Shaping a minibinder against a DinB family protein

Our target is a DinB family protein from an Acidobacteriota bacterium, and the sequence we use may be just one domain of it. The site is a largely helical surface, formed by a stretch near the start of the chain, the loop that follows it, and a helix near the end.

Here is the target: MTAIEVASGLRQTLESARAPLLAITGQAADQRPSRDKWSRKEILGHLIDSAANNHQRFVRLQQEEVLVLPGYQQEEWVQTQNYAASEWRDLVELWLAYNRHLTHVIRHTDASAARHVWKGPGGDVDLQYIIEDYLRHLRHHLEQIFAASA

And here is the starting binder, 72 residues long: ENDITIKAYLVRNGEDEDEDDEDEDEDDEDDEDYFIIFAIDLNGDIYWLVVTDPENALEDLLEYVEELIAAQ

Folding the sequences together gives this model.
């Protein structure tokens, strides 16, 4: 997929997910399916963390041919952010707004940067893969939010 | 032609444990209703539809899918 195609898919995903996300109450968003599984609020918080970390990669890989940047501890980030104590609607609004900006960043990505490489914890990946994987990962966790039940 | 896959998720919003403590005001317990979220994969693009009135779910789904196809 081109960066323009990914940006279009991301915009469409955000537009269609808004009403279903806002239909979920704060009470339903607080519930964990089990002790070992995130609540909807925590899954959305993970998507906000994913946005923040990939935002760095999207921008830096357009400025550098090779990027050395660590990954992050996903479960520890969700805990440290204390998403469980946040308001569901506030998290939804932040996630929507931030991803609208990331849609803009992805759409305007210079094609010459597509093969710039992030040297990450799982090995080397290029900006093209990072952009494609961002949408795939986001859609996966949206489905997880909607599939979660108390 | 069009490749369409549809998944449905039932979401229960209301747990009115506080209204059970009120005991005689049962009007507040209507918040325990559920809604349906459809995930529609149309040619690799995923669309989400919320239907808050389950009795209309199939009609709303068909109308939405027709709109999506027409927009291609």
């Amino acid at each position: 997929m081109t960066a323009i195609e990914v940006a279009s898919g991301l915009r469409q995903t955000l537009e269609s997910a808004r009403a279903p996300l806002l239909a979920i109450t704060g009470q339903a968003a607080d519930q964990r399916p089990s002790r070992d599984k995130w609540s909807r609020k925590e899954i959305l918080g993970h998507l906000i963390d994913s946005a923040a970390n990939n935002h760095q990669r999207f921008v830096r890989l357009q400025q550098e041919e090779v990027l050395v940047l660590p990954g992050y501890q996903q479960e520890e980030w969700v805990q440290t952010q204390n998403y469980a104590a946040s308001e569901w609607r506030d998290l939804v609004e932040l996630w929507l707004a931030y991803n609208r900006h990331l849609t803009h960043v992805i759409r305007h990505t210079d094609a010459s940067a597509a093969r710039h490489v992030w040297k990450g914890p799982g090995g080397d990946v290029d900006l093209q893969y990072i952009i494609e994987d961002y949408l795939r990962h986001l859609r996966h966790h949206l489905e997880q939010i909607f599939a979660a039940s108390a | 032609e069009n490749d369409i896959t549809i998944k449905a998720y039932l979401v229960r919003n209301g747990e009115d444990e506080d209204e059970d403590d009120e005991d005689e005001d049962e009007d507040d317990e209507d918040d325990e209703d559920y809604f349906i979220i459809f995930a529609i994969d149309l040619n690799g693009d995923i669309y989400w539809l919320v239907v808050t009135d389950p009795e209309n779910a199939l009609e709303d789904l068909l109308e939405y899918v027709e709109e999506l196809i027409a927009a291609q």

Everything that follows, structures and outcomes alike, is predicted by computer and has not been measured. Each variant is compared with the template, meaning the best design so far.

The binder lays strands across the site. Its first strand brings Lys7 and Tyr9 to the target's Glu143, and the next loop places Asn13 near the target's Thr25. The second strand offers Phe35 and Ile37. On the third, Trp48 reaches both target helices, touching Ser16, Ala17, Leu142, Glu143 and Phe146.

We begin with N13L+D45E, which is predicted to be severely damaging. In the template, the binder's Asn13 hydrogen bonds to the target's Thr25 and the backbone of Ala23, while Asp45 forms a salt bridge with the target's Arg139. Glutamate keeps the charge, but leucine has no side-chain hydrogen bonds to offer. The model no longer places the binder reliably, and we cannot apportion the blame.

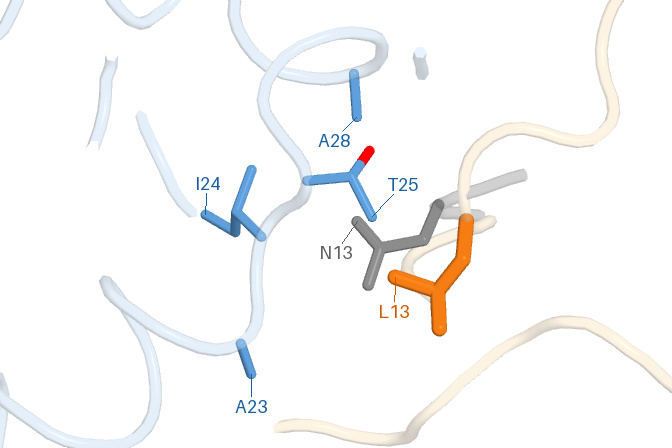
N13L is shown with the old side chain in gray, the new one in orange, and the target's Ala23, Ile24, Thr25 and Ala28 in blue. Throughout, dashed lines are the polar contacts of just the one model drawn; only those that persist from model to model count as bonds in the text.

G14V is predicted to be tolerated. The binder's Gly14 has no lasting contact, and valine only grazes the target's Gln27. The binder's Asp16 gains a hydrogen bond to Gln27 while Asn13 loses its backbone bond to Thr25, perhaps an even trade. The template stays.

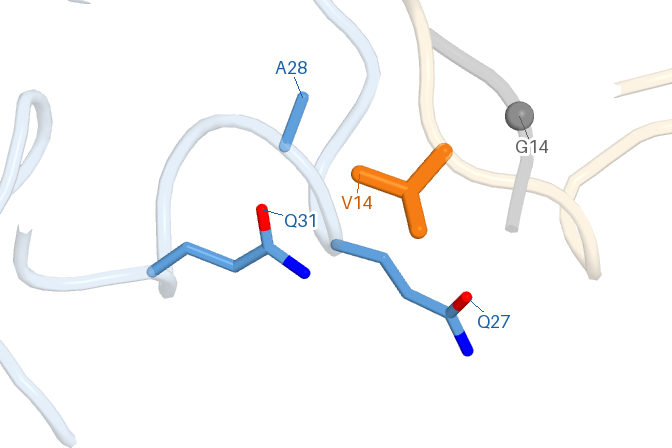
G14V is drawn beside the target's Gln27, Ala28 and Gln31.

N13V is expected to reduce affinity sharply. No convincing binding arrangement remains, and this time the replacement stands alone. Valine is close to asparagine in size but lacks its amide, which suggests that hydrogen bonding to the target's Ala23 and Thr25 helps hold this loop in place.

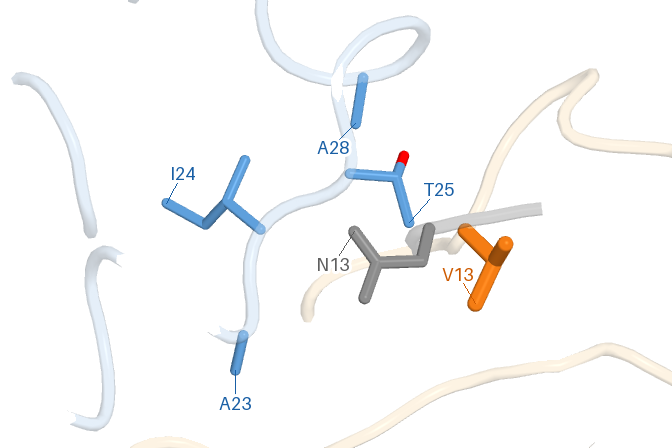
N13V appears with the target's Ala23, Ile24, Thr25 and Ala28.

N13H+I37L ranks far worse. Histidine can hydrogen bond, though with a different geometry from asparagine. Leucine changes the branching of the binder's Ile37, which rests against the target's Pro20 and Phe146. The resulting complex is too uncertain to read, and either replacement could be responsible.

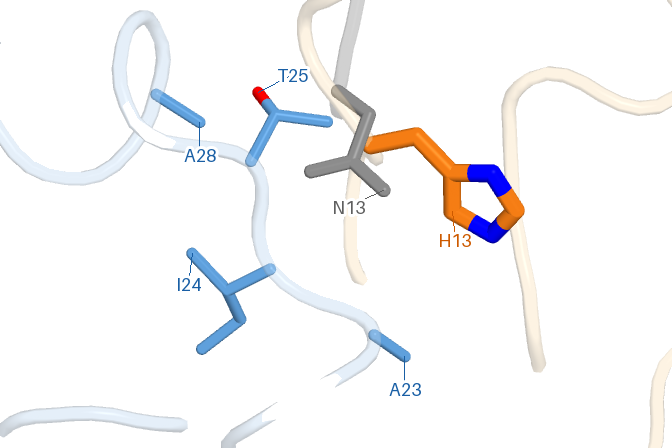
Here is N13H near the target's Ala23, Ile24 and Thr25.

Y9F is predicted to boost binding. The binder's Tyr9 hydrogen bonds to the target's Glu143 and lies against Glu143, Phe146 and Ala147. Phenylalanine gives up the bond but keeps the packing, while the binder's Lys7 settles against Glu143 and its Ile46 against Arg139. Apparently the ring is what matters on this partly hydrophobic patch. Y9F enters the template.

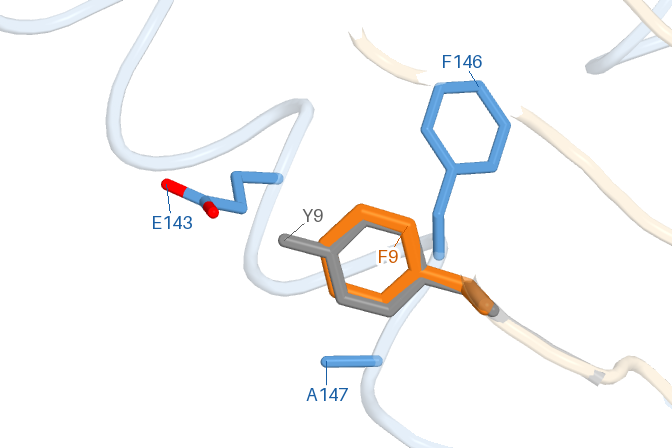
Y9F faces the target's Glu143, Phe146 and Ala147.

With I37L+Y47L, predicted binding diminishes greatly. The binder's Ile37 had covered the target's Pro20 and Phe146, and Tyr47 had leaned on Gln12. With leucine at both positions, there is no dependable model of the complex. Leu37 has now appeared in two poor variants, but never alone.

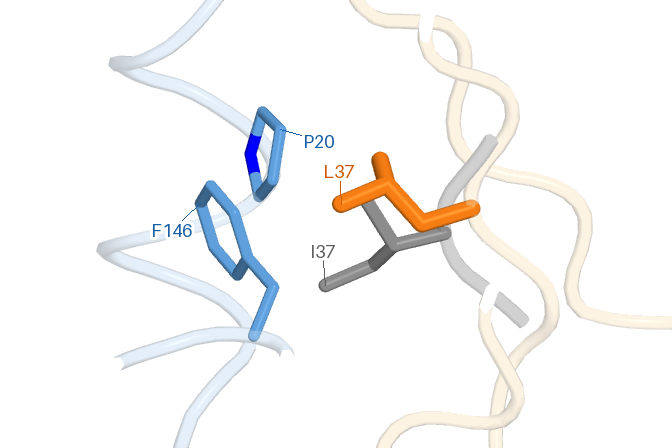
I37L is seen against the target's Pro20 and Phe146.

V50F is predicted to be highly damaging. The binder's Val50 sits on the target's Ala19 and Pro20. Phenylalanine keeps those neighbors and adds Ala23, while the binder's Val11 gains Phe146 and its Phe35 gains Pro20. The contacts alone do not explain the loss. A bulky ring may disturb how the strand seats, so touching more of the target need not help.

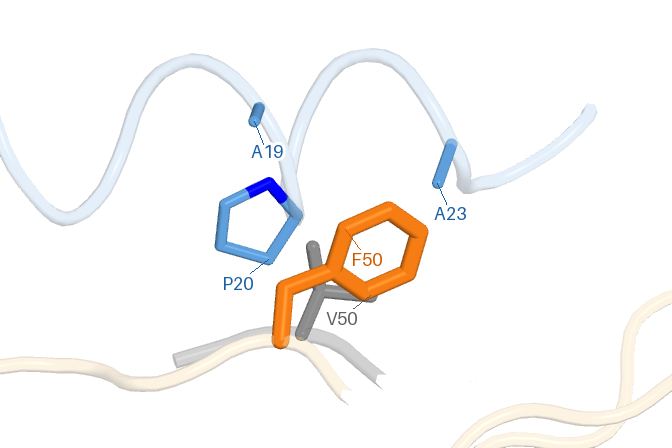
V50F is shown with the target's Ala19, Pro20 and Ala23.

E15R+I46A+Y47S also ranks much worse. It reverses the charge of the binder's Glu15, which only brushes the target's Gln31, and shrinks the side chains that meet Arg139 and Gln12. The binder's placement becomes uncertain. Lost packing along the third strand is a plausible cause, though the charge reversal may contribute.

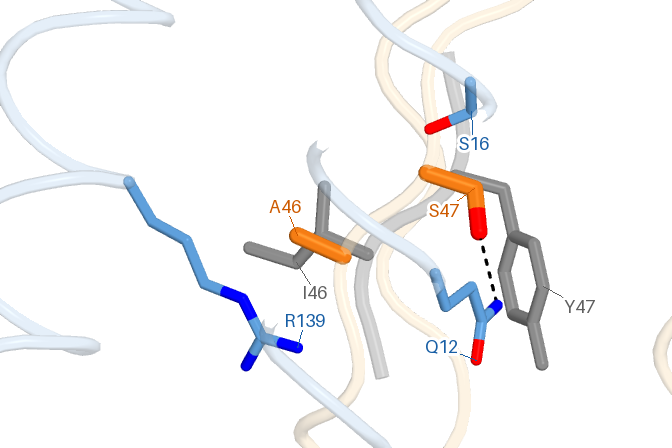
I46A and Y47S are drawn near the target's Gln12, Ser16 and Arg139.

For Y47F, expected affinity is essentially unchanged. Phenylalanine rests on the target's Gln12 just as tyrosine does, so the hydroxyl seems dispensable. The template keeps tyrosine.

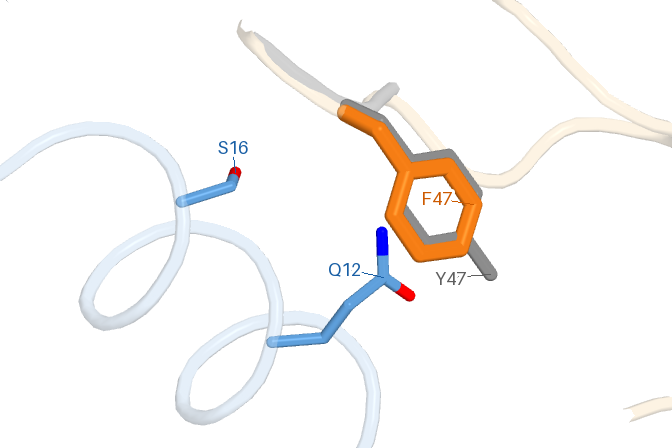
Y47F sits beside the target's Gln12 and Ser16.

F9L is predicted to diminish binding drastically. The binder's Phe9 spreads over the target's Glu143, Phe146 and Ala147, whereas leucine yields no trustworthy complex. Since tyrosine and phenylalanine both pack here, I infer that the patch calls for a broad, flat ring, and that hydrophobicity alone is not enough.

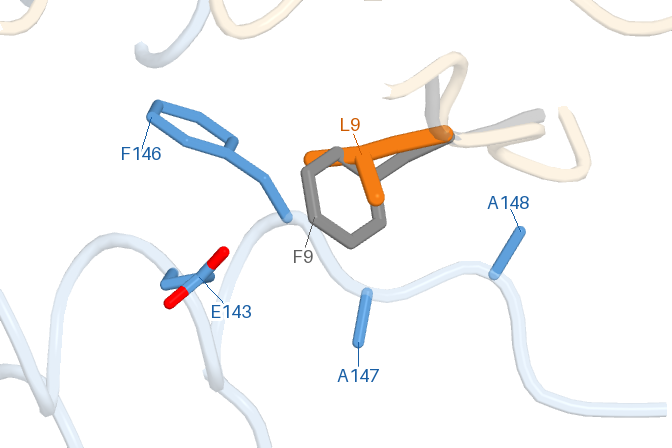
F9L is pictured with the target's Glu143, Phe146, Ala147 and Ala148.

R12Q+N13K ranks worse. At binder position 12, arginine and glutamine both just skim the target's Ala28. Lys13, however, keeps none of asparagine's steady contacts with Ala23, Ile24 and Thr25. A new backbone hydrogen bond from the binder's Glu15 to the target's Gln27 evidently does not compensate. Losing Asn13 is the likelier cause, in line with the earlier replacements there.

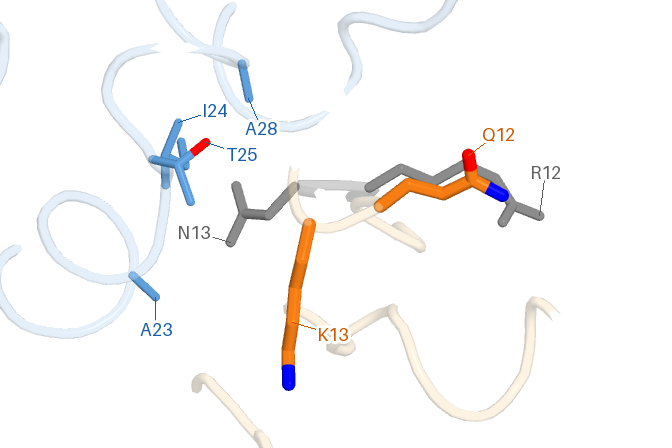
N13K and R12Q appear with the target's Ala23, Ile24, Thr25 and Ala28.

G14Q+I46V+Y47F is expected to enhance affinity. The binder's Gln14 makes only glancing contact with the target's Gln31, and Phe47 stays on Gln12. Val46 still packs against Arg139, but its backbone hydrogen bond now goes to Thr13 instead of Gln12, and the binder's Asp45 comes to rest on Gln12. The strand may be seated better, though we cannot credit any one replacement. All three are carried forward.

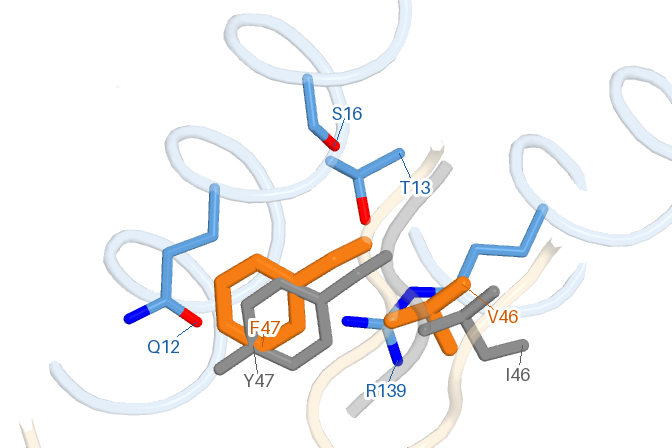
I46V and Y47F are shown along the target's Gln12, Thr13, Ser16 and Arg139.

I37V+D45G is predicted to be advantageous. The binder's Val37, smaller than isoleucine but branched at the same carbon, retains the target's Pro20 and Phe146. Gly45 gives up aspartate's packing on Gln12 and has only faint contact there and with Arg139. A closer fit or a more pliable backbone might help, but the contacts do not reveal why the pair gains. Both join the template.

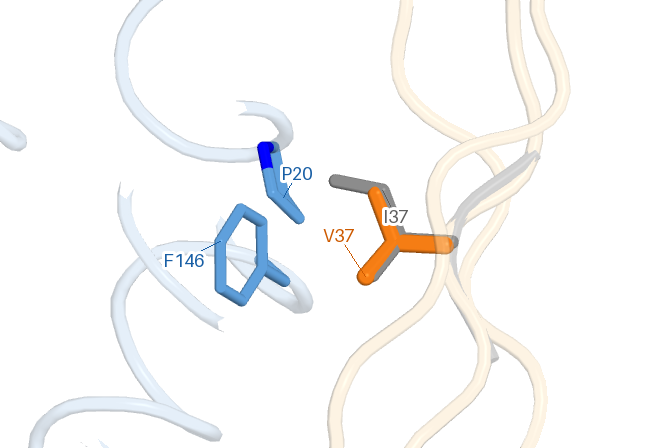
I37V is drawn with the target's Pro20 and Phe146.

Next, E15P+F35V+V50P ranks far worse. The binder's Glu15, which by now packs against the target's Gln31 and Ala150, becomes a proline that scarcely reaches Gln27. Val35 keeps Ala23 but loses Ile24, which the binder's Val11 picks up. Pro50 still meets Ala19 and Pro20, yet proline lacks the backbone NH that strands use for pairing. Thinner packing and a disturbed strand could both play a part.

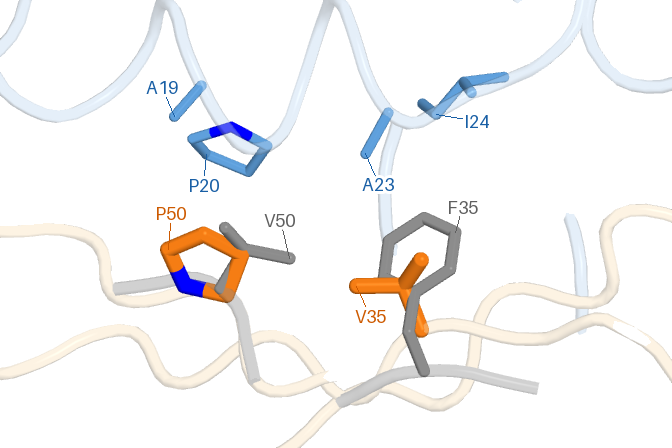
V50P and F35V are seen near the target's Ala19, Pro20, Ala23 and Ile24.

F9P+E15I+V50S is expected to reduce affinity severely. The binder loses its ring over the target's Phe146, its glutamate beside Gln31 and Ala150, and its nonpolar cover for Ala19 and Pro20. The model finds no secure placement. Given the result with Leu9, removing the ring could be enough, but this variant does not isolate it.

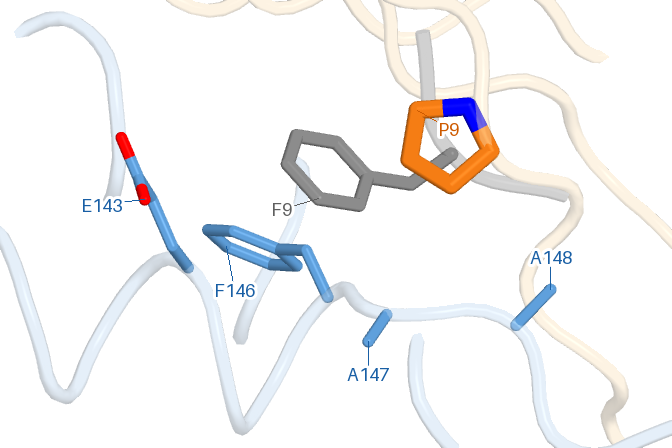
F9P is shown beside the target's Glu143, Phe146, Ala147 and Ala148.

F47L+V50I is predicted to be damaging. The binder's Leu47 keeps the target's Gln12 and adds Ser16, while Ile50 holds Pro20 but loses Ala19. The missing ring or the extra bulk at position 50 might be responsible, and the contacts do not settle which.

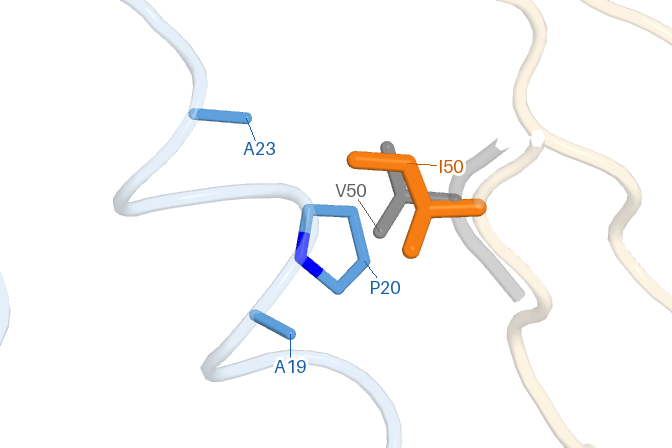
V50I appears with the target's Ala19, Pro20 and Ala23.

Q14V+V50A ranks about level with the template. The binder's Gln14 has no persistent contact at this stage, and valine lightly touches the target's Gln27 and Ala150. Ala50 keeps Pro20 and lets go of Ala19, so that contact appears expendable, and position 50 seems to accept shrinking more readily than growth. We keep neither replacement.

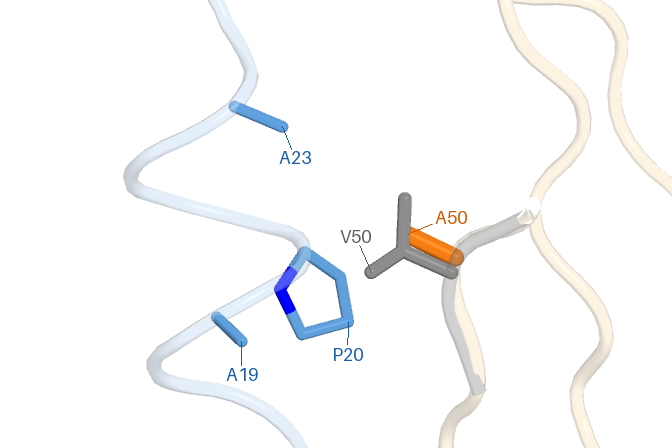
V50A is pictured against the target's Ala19, Pro20 and Ala23.

A39K is predicted to be tolerated, with no real gain. The binder's Ala39 has no regular partner, whereas lysine forms a salt bridge with the target's Glu143. Meanwhile, the binder's Lys7 stops packing against that same glutamate, so the two lysines may be competing for it. The template is unchanged.

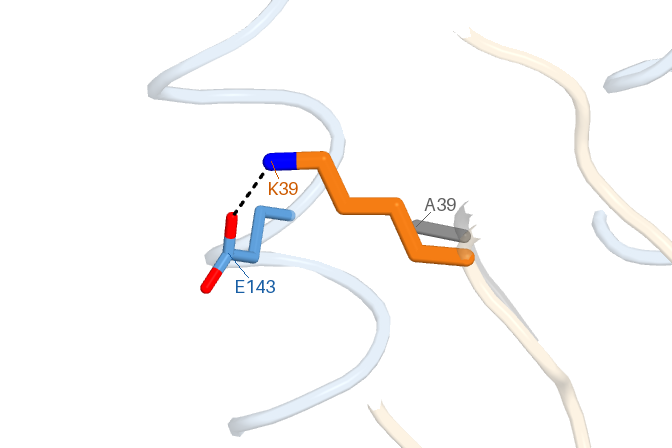
A39K is drawn next to the target's Glu143.

The best design overall therefore carries Y9F+G14Q+I37V+D45G+I46V+Y47F. It ranks far better than the start, and its interface is predicted with confidence.

Its sequence is: ENDITIKAFLVRNQEDEDEDDEDEDEDDEDDEDYFIVFAIDLNGGVFWLVVTDPENALEDLLEYVEELIAAQ

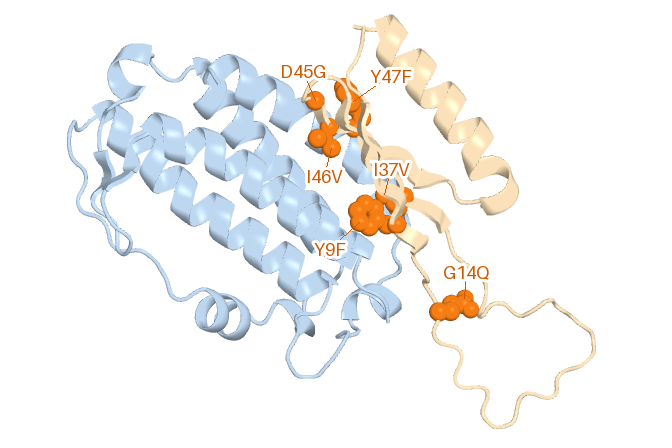
The whole final complex shows the target in pale blue, the binder in pale orange, and the side chains that differ from the start as orange spheres.

So what does this target want? The predictions favor an aromatic ring at binder position 9, preferably phenylalanine, over the target's Glu143, Phe146 and Ala147. They favor asparagine at position 13, hydrogen bonding to Ala23 and Thr25. Compact nonpolar side chains suit the area around the target's Pro20, with valine at 37 and valine or alanine at 50. Along the third strand, the favored combination is Gly45, Val46 and an aromatic residue at 47, facing the target's Gln12, Thr13 and Arg139.

The binder's Trp48 bridges the helices, Lys7 pairs with Glu143, and Val11 covers Phe146, although none of these is tested by replacement. Phe35, lying on Ala23 and Ile24, is changed only alongside other residues. Position 14 looks permissive, and an added lysine at 39 brings no predicted benefit.

The clearest things to avoid are losing the ring at 9, replacing Asn13, and putting a bulky ring at 50. Leucine at 37 or 47 and prolines in the strands also deserve caution, though that evidence comes only from combined replacements.